A nanobody against the ribonuclease P protein

The target is the protein component of ribonuclease P from Actinomycetes, and the binder is a 115-residue nanobody. Every structure and binding effect described here is computed, and none has been measured.

Target sequence: MLPASNRLRRSDDFRRAVRAGRRAGRRAVVVHLLPGAGTDDTVRSDPARVGFVVNKAVGNAVLRNRVHRRLRAVMAARLPDLPAGSMIVVRALPSAASASYDELVTDVDGALSRLSGIR

Starting design: QVQLQESGGGLVQAGGSLRLSCAVSGITGNIGIAYWYRQAPGKQRELVAIIFSSGYTNYADSAKGRFTISRDNTKNTVYLQMDNLKPEDTAVYYCNANFKGRSYWGQGTQVTVSS

The predicted pose of the binder on its target:
């Protein structure tokens, strides 16, 4: 569902996005966004890359896998909205285990809206 | 060649309405996130409204309740309906849209609201 070219894989990249990126928190998720260098001045840059953090605070492996799969689907549908060259990390909070799919969508959209520059 | 062309600006009395359009040409497929910005003389360009490819919207405080952003993906066009216009809404309005990860700007359309 999420293409391989849009997957964030390196632990260093996760750390950079979390440490240096802008952050927006919602009930079920926190989204970090680190823009790519020179995105508004360059003709081309690499595709946006998305990573997920679903740790043991969310629940057992079955719950974590379900939450991860759902968040991957939510973000795959939003790839057209993401800036080229950016790195995005979506962290599931414990409430993500009990959130409906629509609640996850609402939270992700709200976080992305905050990160797009509206106060 | 991706091009954004705004239209629908003009002169209107306070309390009136205008509908801006931003037609995107030169693409195959759908635009991603789109924005309306405005810039008044002597001021910095400010973000007015956002619409995501999903249809999710958000607005600057100055626009909430009066402006509505929308999109028509079959026409690759983004709209800004502006109601209850005030003199402080006078500005050049710019659309900005993302296509395949790159951001594109229109040339702007003048909106003038007389008291």
């Amino acid at each position: 569902m999420l293409p391989a070219s849009n997957r964030l894989r390196r632990s260093d990249d996760f750390r950079r996005a979390v440490r240096a990126g802008r952050r927006a928190g919602r009930r079920a998720v926190v989204v970090h966004l680190l823009p790519g260098a020179g995105t508004d001045d360059t003709v081309r840059s690499d595709p946006a890359r998305v990573g997920f953090v679903v740790n043991k605070a969310v629940g057992n492996a079955v719950l974590r896998n379900r939450v991860h799969r759902r968040l991957r689907a939510v973000m795959a549908a939003r790839l057209p909205d993401l800036p080229a060259g950016s790195m995005i990390v979506v962290r599931a909070l414990p409430s993500a285990a009990s959130a409906s799919y629509d609640e996850l969508v609402t939270d992700v959209d709200g976080a992305l809206s905050r990160l797009s520059g509206i106060r | 060649q991706v091009q954004l062309q705004e239209s629908g600006g003009g002169l209107v009395q306070a309390g009136g309405s205008l509908r801006l359009s931003c037609a995107v040409s030169g693409i195959t497929g759908n635009i991603g996130i789109a924005y309306w910005y405005r810039q008044a003389p002597g001021k910095q360009r400010e973000l007015v409204a956002i619409i995501f490819s999903s249809g999710y919207t958000n607005y600057a405080d100055s626009a909430k309740g009066r402006f509505t952003i929308s999109r028509d993906n079959t026409k690759n066009t983004v709209y800004l309906q502006m109601d209850n216009l005030k003199p402080e809404d006078t500005a050049v309005y710019y659309c900005n849209a993302n296509f395949k990860g790159r951001s594109y700007w229109g040339q702007g359309t003048q909106v003038t609201v007389s008291s």

Numbering runs sequentially along each chain and follows no antibody scheme. The starting design sits against a largely helical surface. In CDR2, F52 lies against target D81, L112 and S113, Y56 covers target D109 and S113, and N58 hydrogen-bonds to target S113. Binder S53 and the backbone of binder I33 both hydrogen-bond to target D81. Binder L47 and I50 meet the target's tail around I118, while CDR3 forms hydrogen bonds to the target backbone at P80 and A84.

What happens when the binder takes G32→K and I50→V together? G32, in CDR1, grazes target P80 and D81, while I50, in CDR2, rests against target S116 and I118.

Result: The pair is predicted to bind much worse than the starting design and cannot be placed reliably on the target. Added bulk at 32 or reduced packing at 50 could be responsible, and this step does not separate them.

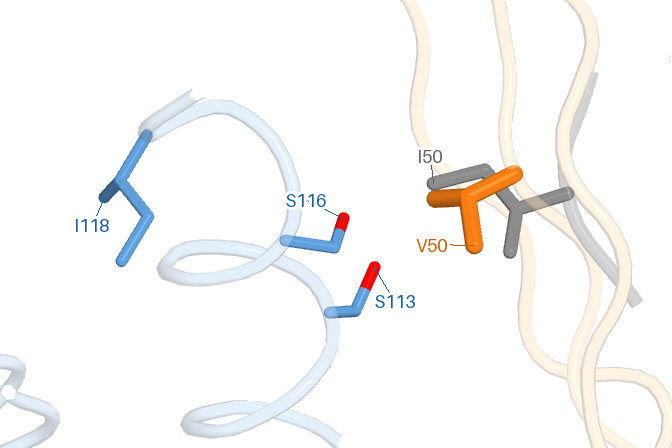
Binder I50→V beside target S113, S116 and I118, with the old side chain gray, the new one orange and target residues blue. Each close-up shows one of several predicted models, with close polar atoms joined by dashes; the text follows the consensus of the predictions, so the two can differ.

How does the binder fare with F52→Y and Y56→N? The two original CDR2 rings cover target D81, D109, L112 and S113 between them.

Result: These replacements are predicted to destabilize the complex greatly, and no dependable binding arrangement emerges. Both add polarity where rings lay against the target, which may be costly, but neither can be blamed alone.

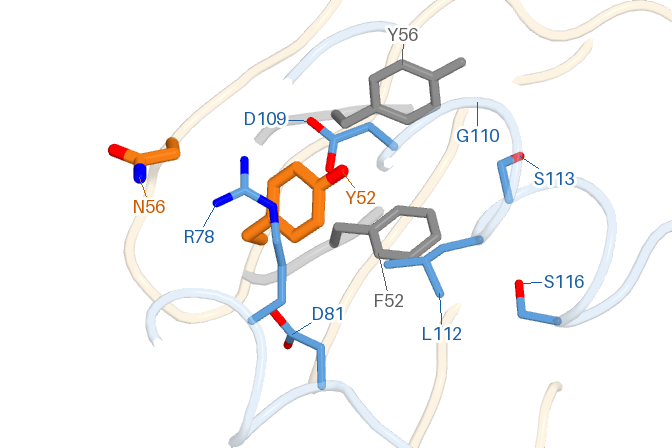
Binder F52→Y and Y56→N near target D81, D109, L112 and S113.

What does G32→R do? It puts a long, positive side chain on the binder where glycine lightly brushes target P80 and D81.

Result: Predicted binding is much worse, and the nanobody's position becomes uncertain. There may be too little room for arginine, or CDR1 may need a backbone shape that glycine adopts most easily.

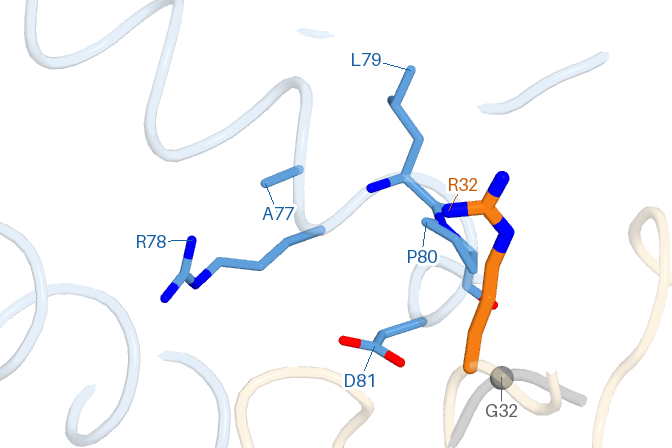
Binder G32→R, laid onto the earlier design's pose, near target A77 through D81.

What is the effect of Y35→D? This CDR1 tyrosine makes only glancing contact with target S116.

Result: The variant is predicted to bind worse. The aspartate finds no lasting partner, binder L47 loses target I118, and binder I50 loses both target S116 and I118. The tyrosine probably supports the neighbors that hold the target's tail, so a residue can matter while hardly touching the target itself.

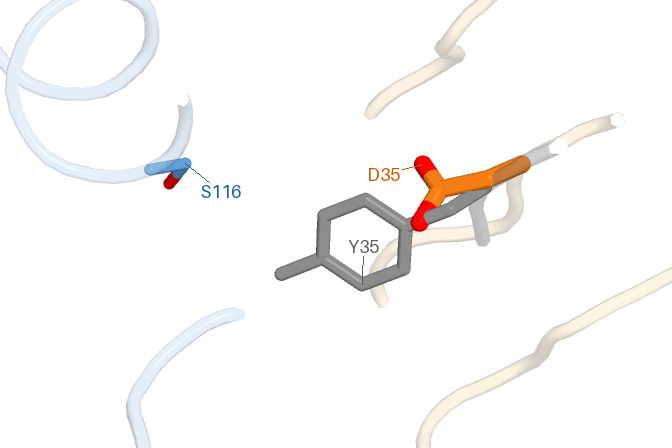
Binder Y35→D beside target S116.

How does Y56→D affect the complex? A short acid replaces the binder ring that lies across target D109 and S113.

Result: A large destabilization is predicted, with no trustworthy placement from which to read new contacts. Repulsion between the new aspartate and target D109 is a plausible cause.

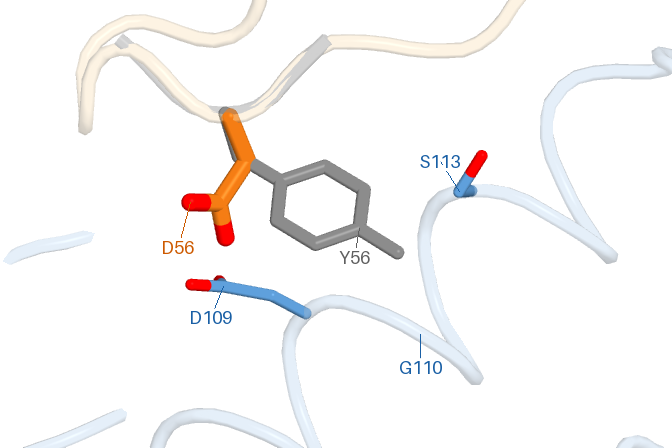
Binder Y56→D, overlaid on the earlier design's pose, with target D109, G110 and S113.

What does G32→K do by itself? The binder glycine skirting target P80 and D81 again becomes lysine, this time with binder I50 intact.

Result: Lysine alone is predicted to make binding much worse, leaving no well-defined complex. It would be enough to account for the loss in the first step, so the effect of I50→V remains unknown.

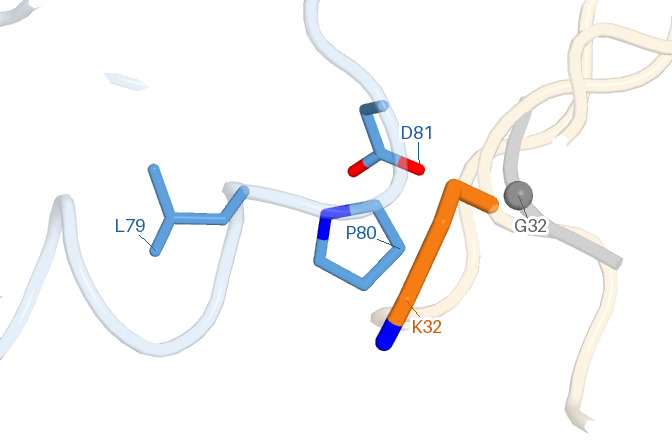
Binder G32→K, laid onto the earlier design's pose, near target L79, P80 and D81.

And what about G32→D? This brings a shorter, negative side chain to the same binder position at the edge of target P80 and D81.

Result: This variant too is predicted to bind much worse, and its placement is unresolved. Since both charges fare badly, crowding or a need for glycine's backbone freedom is a likelier explanation than charge alone.

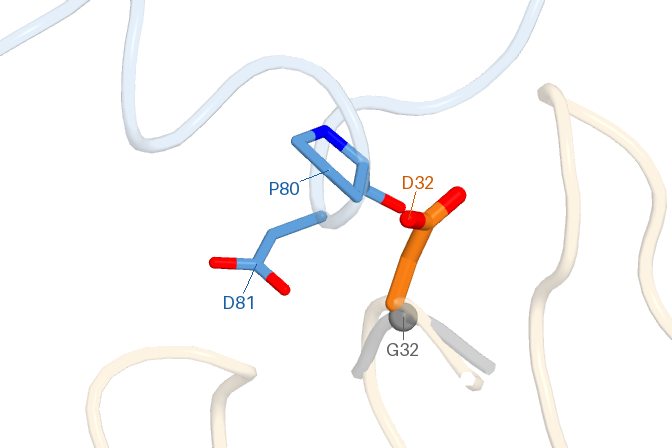
Binder G32→D, overlaid on the earlier design's pose, with target P80 and D81.

What follows from S54→E together with R102→E? S54, in CDR2, sits just within reach of target R78, D81 and D109, and R102, in CDR3, leans on target V43.

Result: Together they are predicted to destabilize the complex severely, and no reliable arrangement is found. Target D81 and D109 may repel a glutamate at 54 more than target R78 attracts it, though the charge reversal at 102 could also contribute.

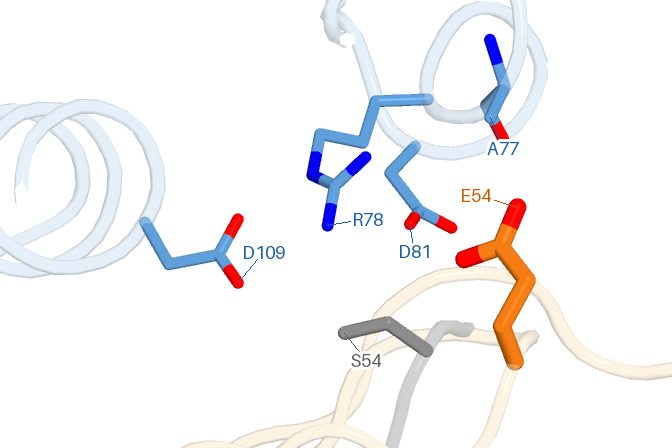
Binder S54→E among target A77, R78, D81 and D109.

How does Y56→I compare? The binder ring over target D109 and S113 gives way to a branched, nonpolar side chain.

Result: Isoleucine is predicted to bind worse, and its contacts cannot be assigned with confidence. Branching close to the backbone may fit this site poorly. The starting design remains the best design so far.

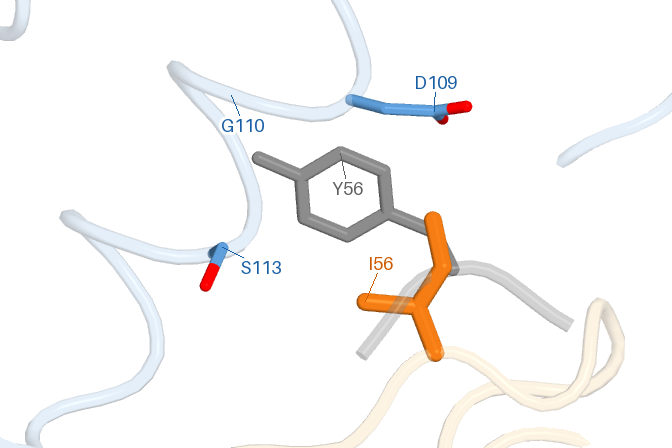
Binder Y56→I near target D109, G110 and S113.

What comes of S103→R? This CDR3 serine has no consistent contact with the target.

Result: The variant is predicted to bind better and becomes the best design so far, so R103 is carried forward. The arginine makes no consistent contact either, and the contacts do not explain the gain.

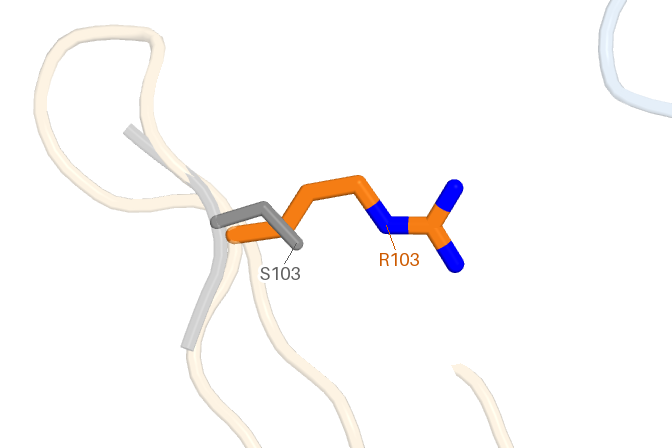
Binder S103→R, with no target residue close enough to be drawn.

What changes with N58→D? The binder asparagine hydrogen-bonds to target S113 and rests against target I118.

Result: This replacement is predicted to stabilize the complex and is kept. D58 retains both contacts, adds packing against target S113 and forms a salt bridge with target R119, although binder Y56 loses its contact with S113. Aspartate probably helps by preserving asparagine's shape while offering a negative charge to the target's terminal arginine.

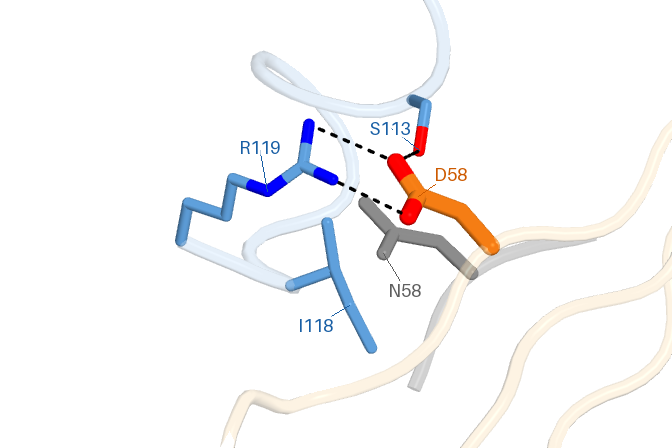
Binder N58→D with target S113, I118 and R119.

How does the binder respond to I33→Y? This CDR1 isoleucine lies against target D81 and hydrogen-bonds to it through its own backbone.

Result: The variant is predicted to bind much worse than the best design so far. Y33 still touches target D81, but the hydrogen bond is gone. Binder I50 and Y56 gain packing against target S113, while binder D58 loses it and binder L47 leaves target G117. The large ring seems to shift how the nanobody sits.

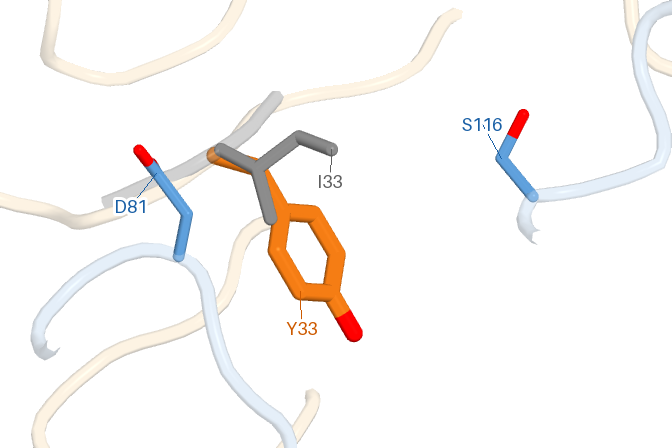
Binder I33→Y near target D81 and S116.

What difference does S54→T make? In the best design so far, this binder serine only skims target R78 and D109.

Result: Predicted binding improves, and T54 joins R103 and D58. The threonine settles against target R78, and binder I50 and Y56 both gain contact with target S113. Its extra methyl group probably fills a small gap without adding charge.

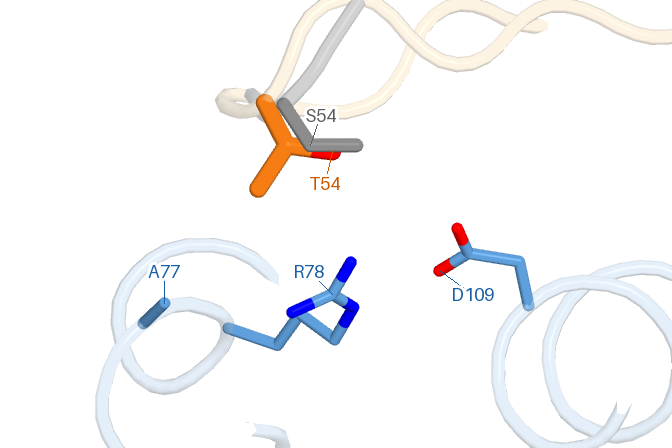
Binder S54→T beside target A77, R78 and D109.

What happens with F52→I and Y56→W in one step? Binder F52 contacts target D81, L112 and S113, and binder Y56 contacts target D109 and S113.

Result: The combination is predicted to bind much worse, with no convincing fit to the target. Isoleucine may fail to fill the phenylalanine's place, or tryptophan may be too large, and the two effects cannot be told apart.

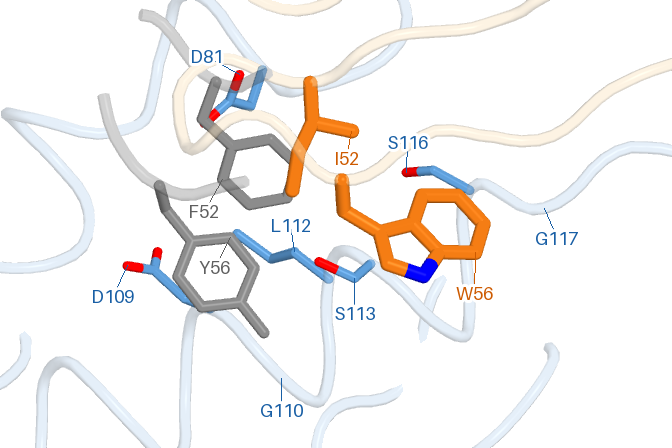
Binder F52→I and Y56→W near target D81, D109, L112 and S113.

What about I33→A paired with Y56→F? Binder I33 holds target D81 by packing and a backbone hydrogen bond, while binder Y56 spans target D109 and S113.

Result: The pair is predicted to stabilize the complex, and both are carried forward. A33 and F56 preserve those contacts, and binder F52 now also reaches target D109, though binder N98 loses its hydrogen bond to target P80. Trimming the side chains may let the surfaces settle closer, but neither replacement can take the credit alone.

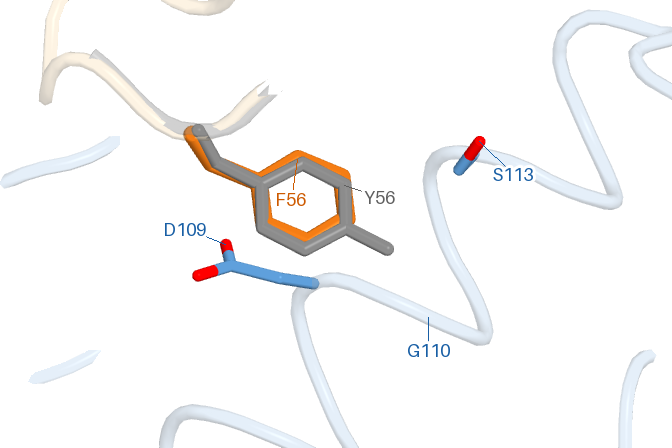
Binder Y56→F with target D109, G110 and S113.

What does F56→S do? A small polar side chain replaces the binder ring resting on target D109 and S113.

Result: Predicted binding is about the same, so F56 stays. The serine hydrogen-bonds to target D109, binder N98 gains a hydrogen bond to the backbone of target D81, and binder D58 loses contact with target I118. The new bonds may offset the lost packing, which suggests that a ring is not essential here.

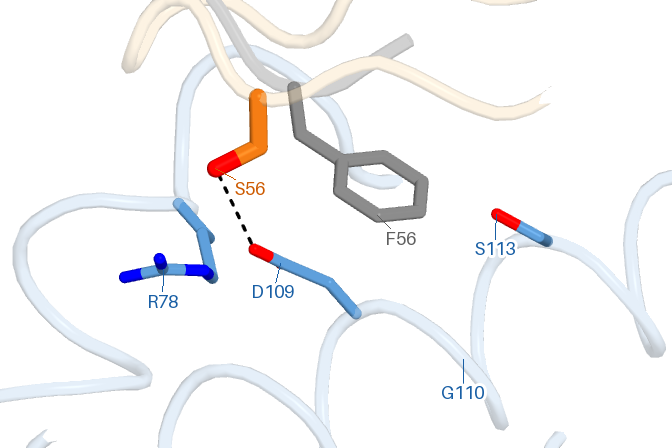
Binder F56→S near target R78, D109, G110 and S113.

The best design overall carries I33→A, S54→T, Y56→F, N58→D and S103→R. It is predicted to bind much better than the starting design, with a confidently modelled interface.

Final design: QVQLQESGGGLVQAGGSLRLSCAVSGITGNIGAAYWYRQAPGKQRELVAIIFSTGFTDYADSAKGRFTISRDNTKNTVYLQMDNLKPEDTAVYYCNANFKGRRYWGQGTQVTVSS

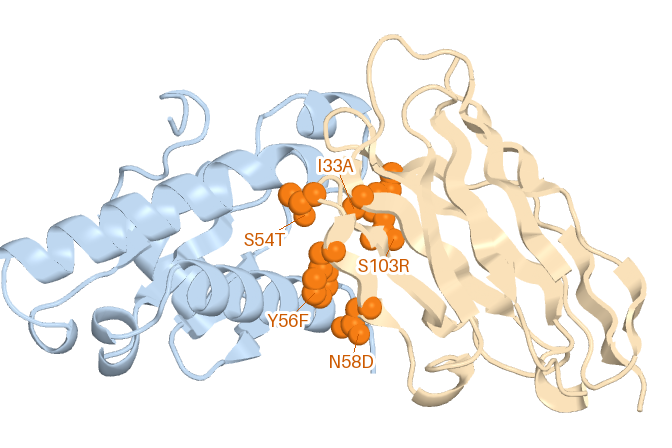
The whole final complex, with the target pale blue, the binder pale orange and side chains that differ from the start as orange spheres.

What does this target want from a binder? The predictions favor an interface led by CDR2, with F52 against target D81, D109, L112 and S113. Binder S53 and the backbone at 33 hydrogen-bond to target D81, binder L47 and I50 offer nonpolar surface to target I118, and CDR3 bonds to the target's backbone. They also favor threonine at binder 54, against target A77 and R78, and aspartate at binder 58, bonded to target S113. In the final model that aspartate's salt bridge is absent, and target R119 instead forms a backbone hydrogen bond with binder D61. On the binder, alanine or isoleucine suits 33, phenylalanine or serine suits 56, and arginine at 103 helps for no evident reason.

The predictions disfavor a charged side chain in place of binder G32, tyrosine at 33, aspartate at 35, and aspartate or isoleucine at 56. They also argue for keeping F52 and against glutamates at 54 and 102, though that evidence comes only from paired replacements.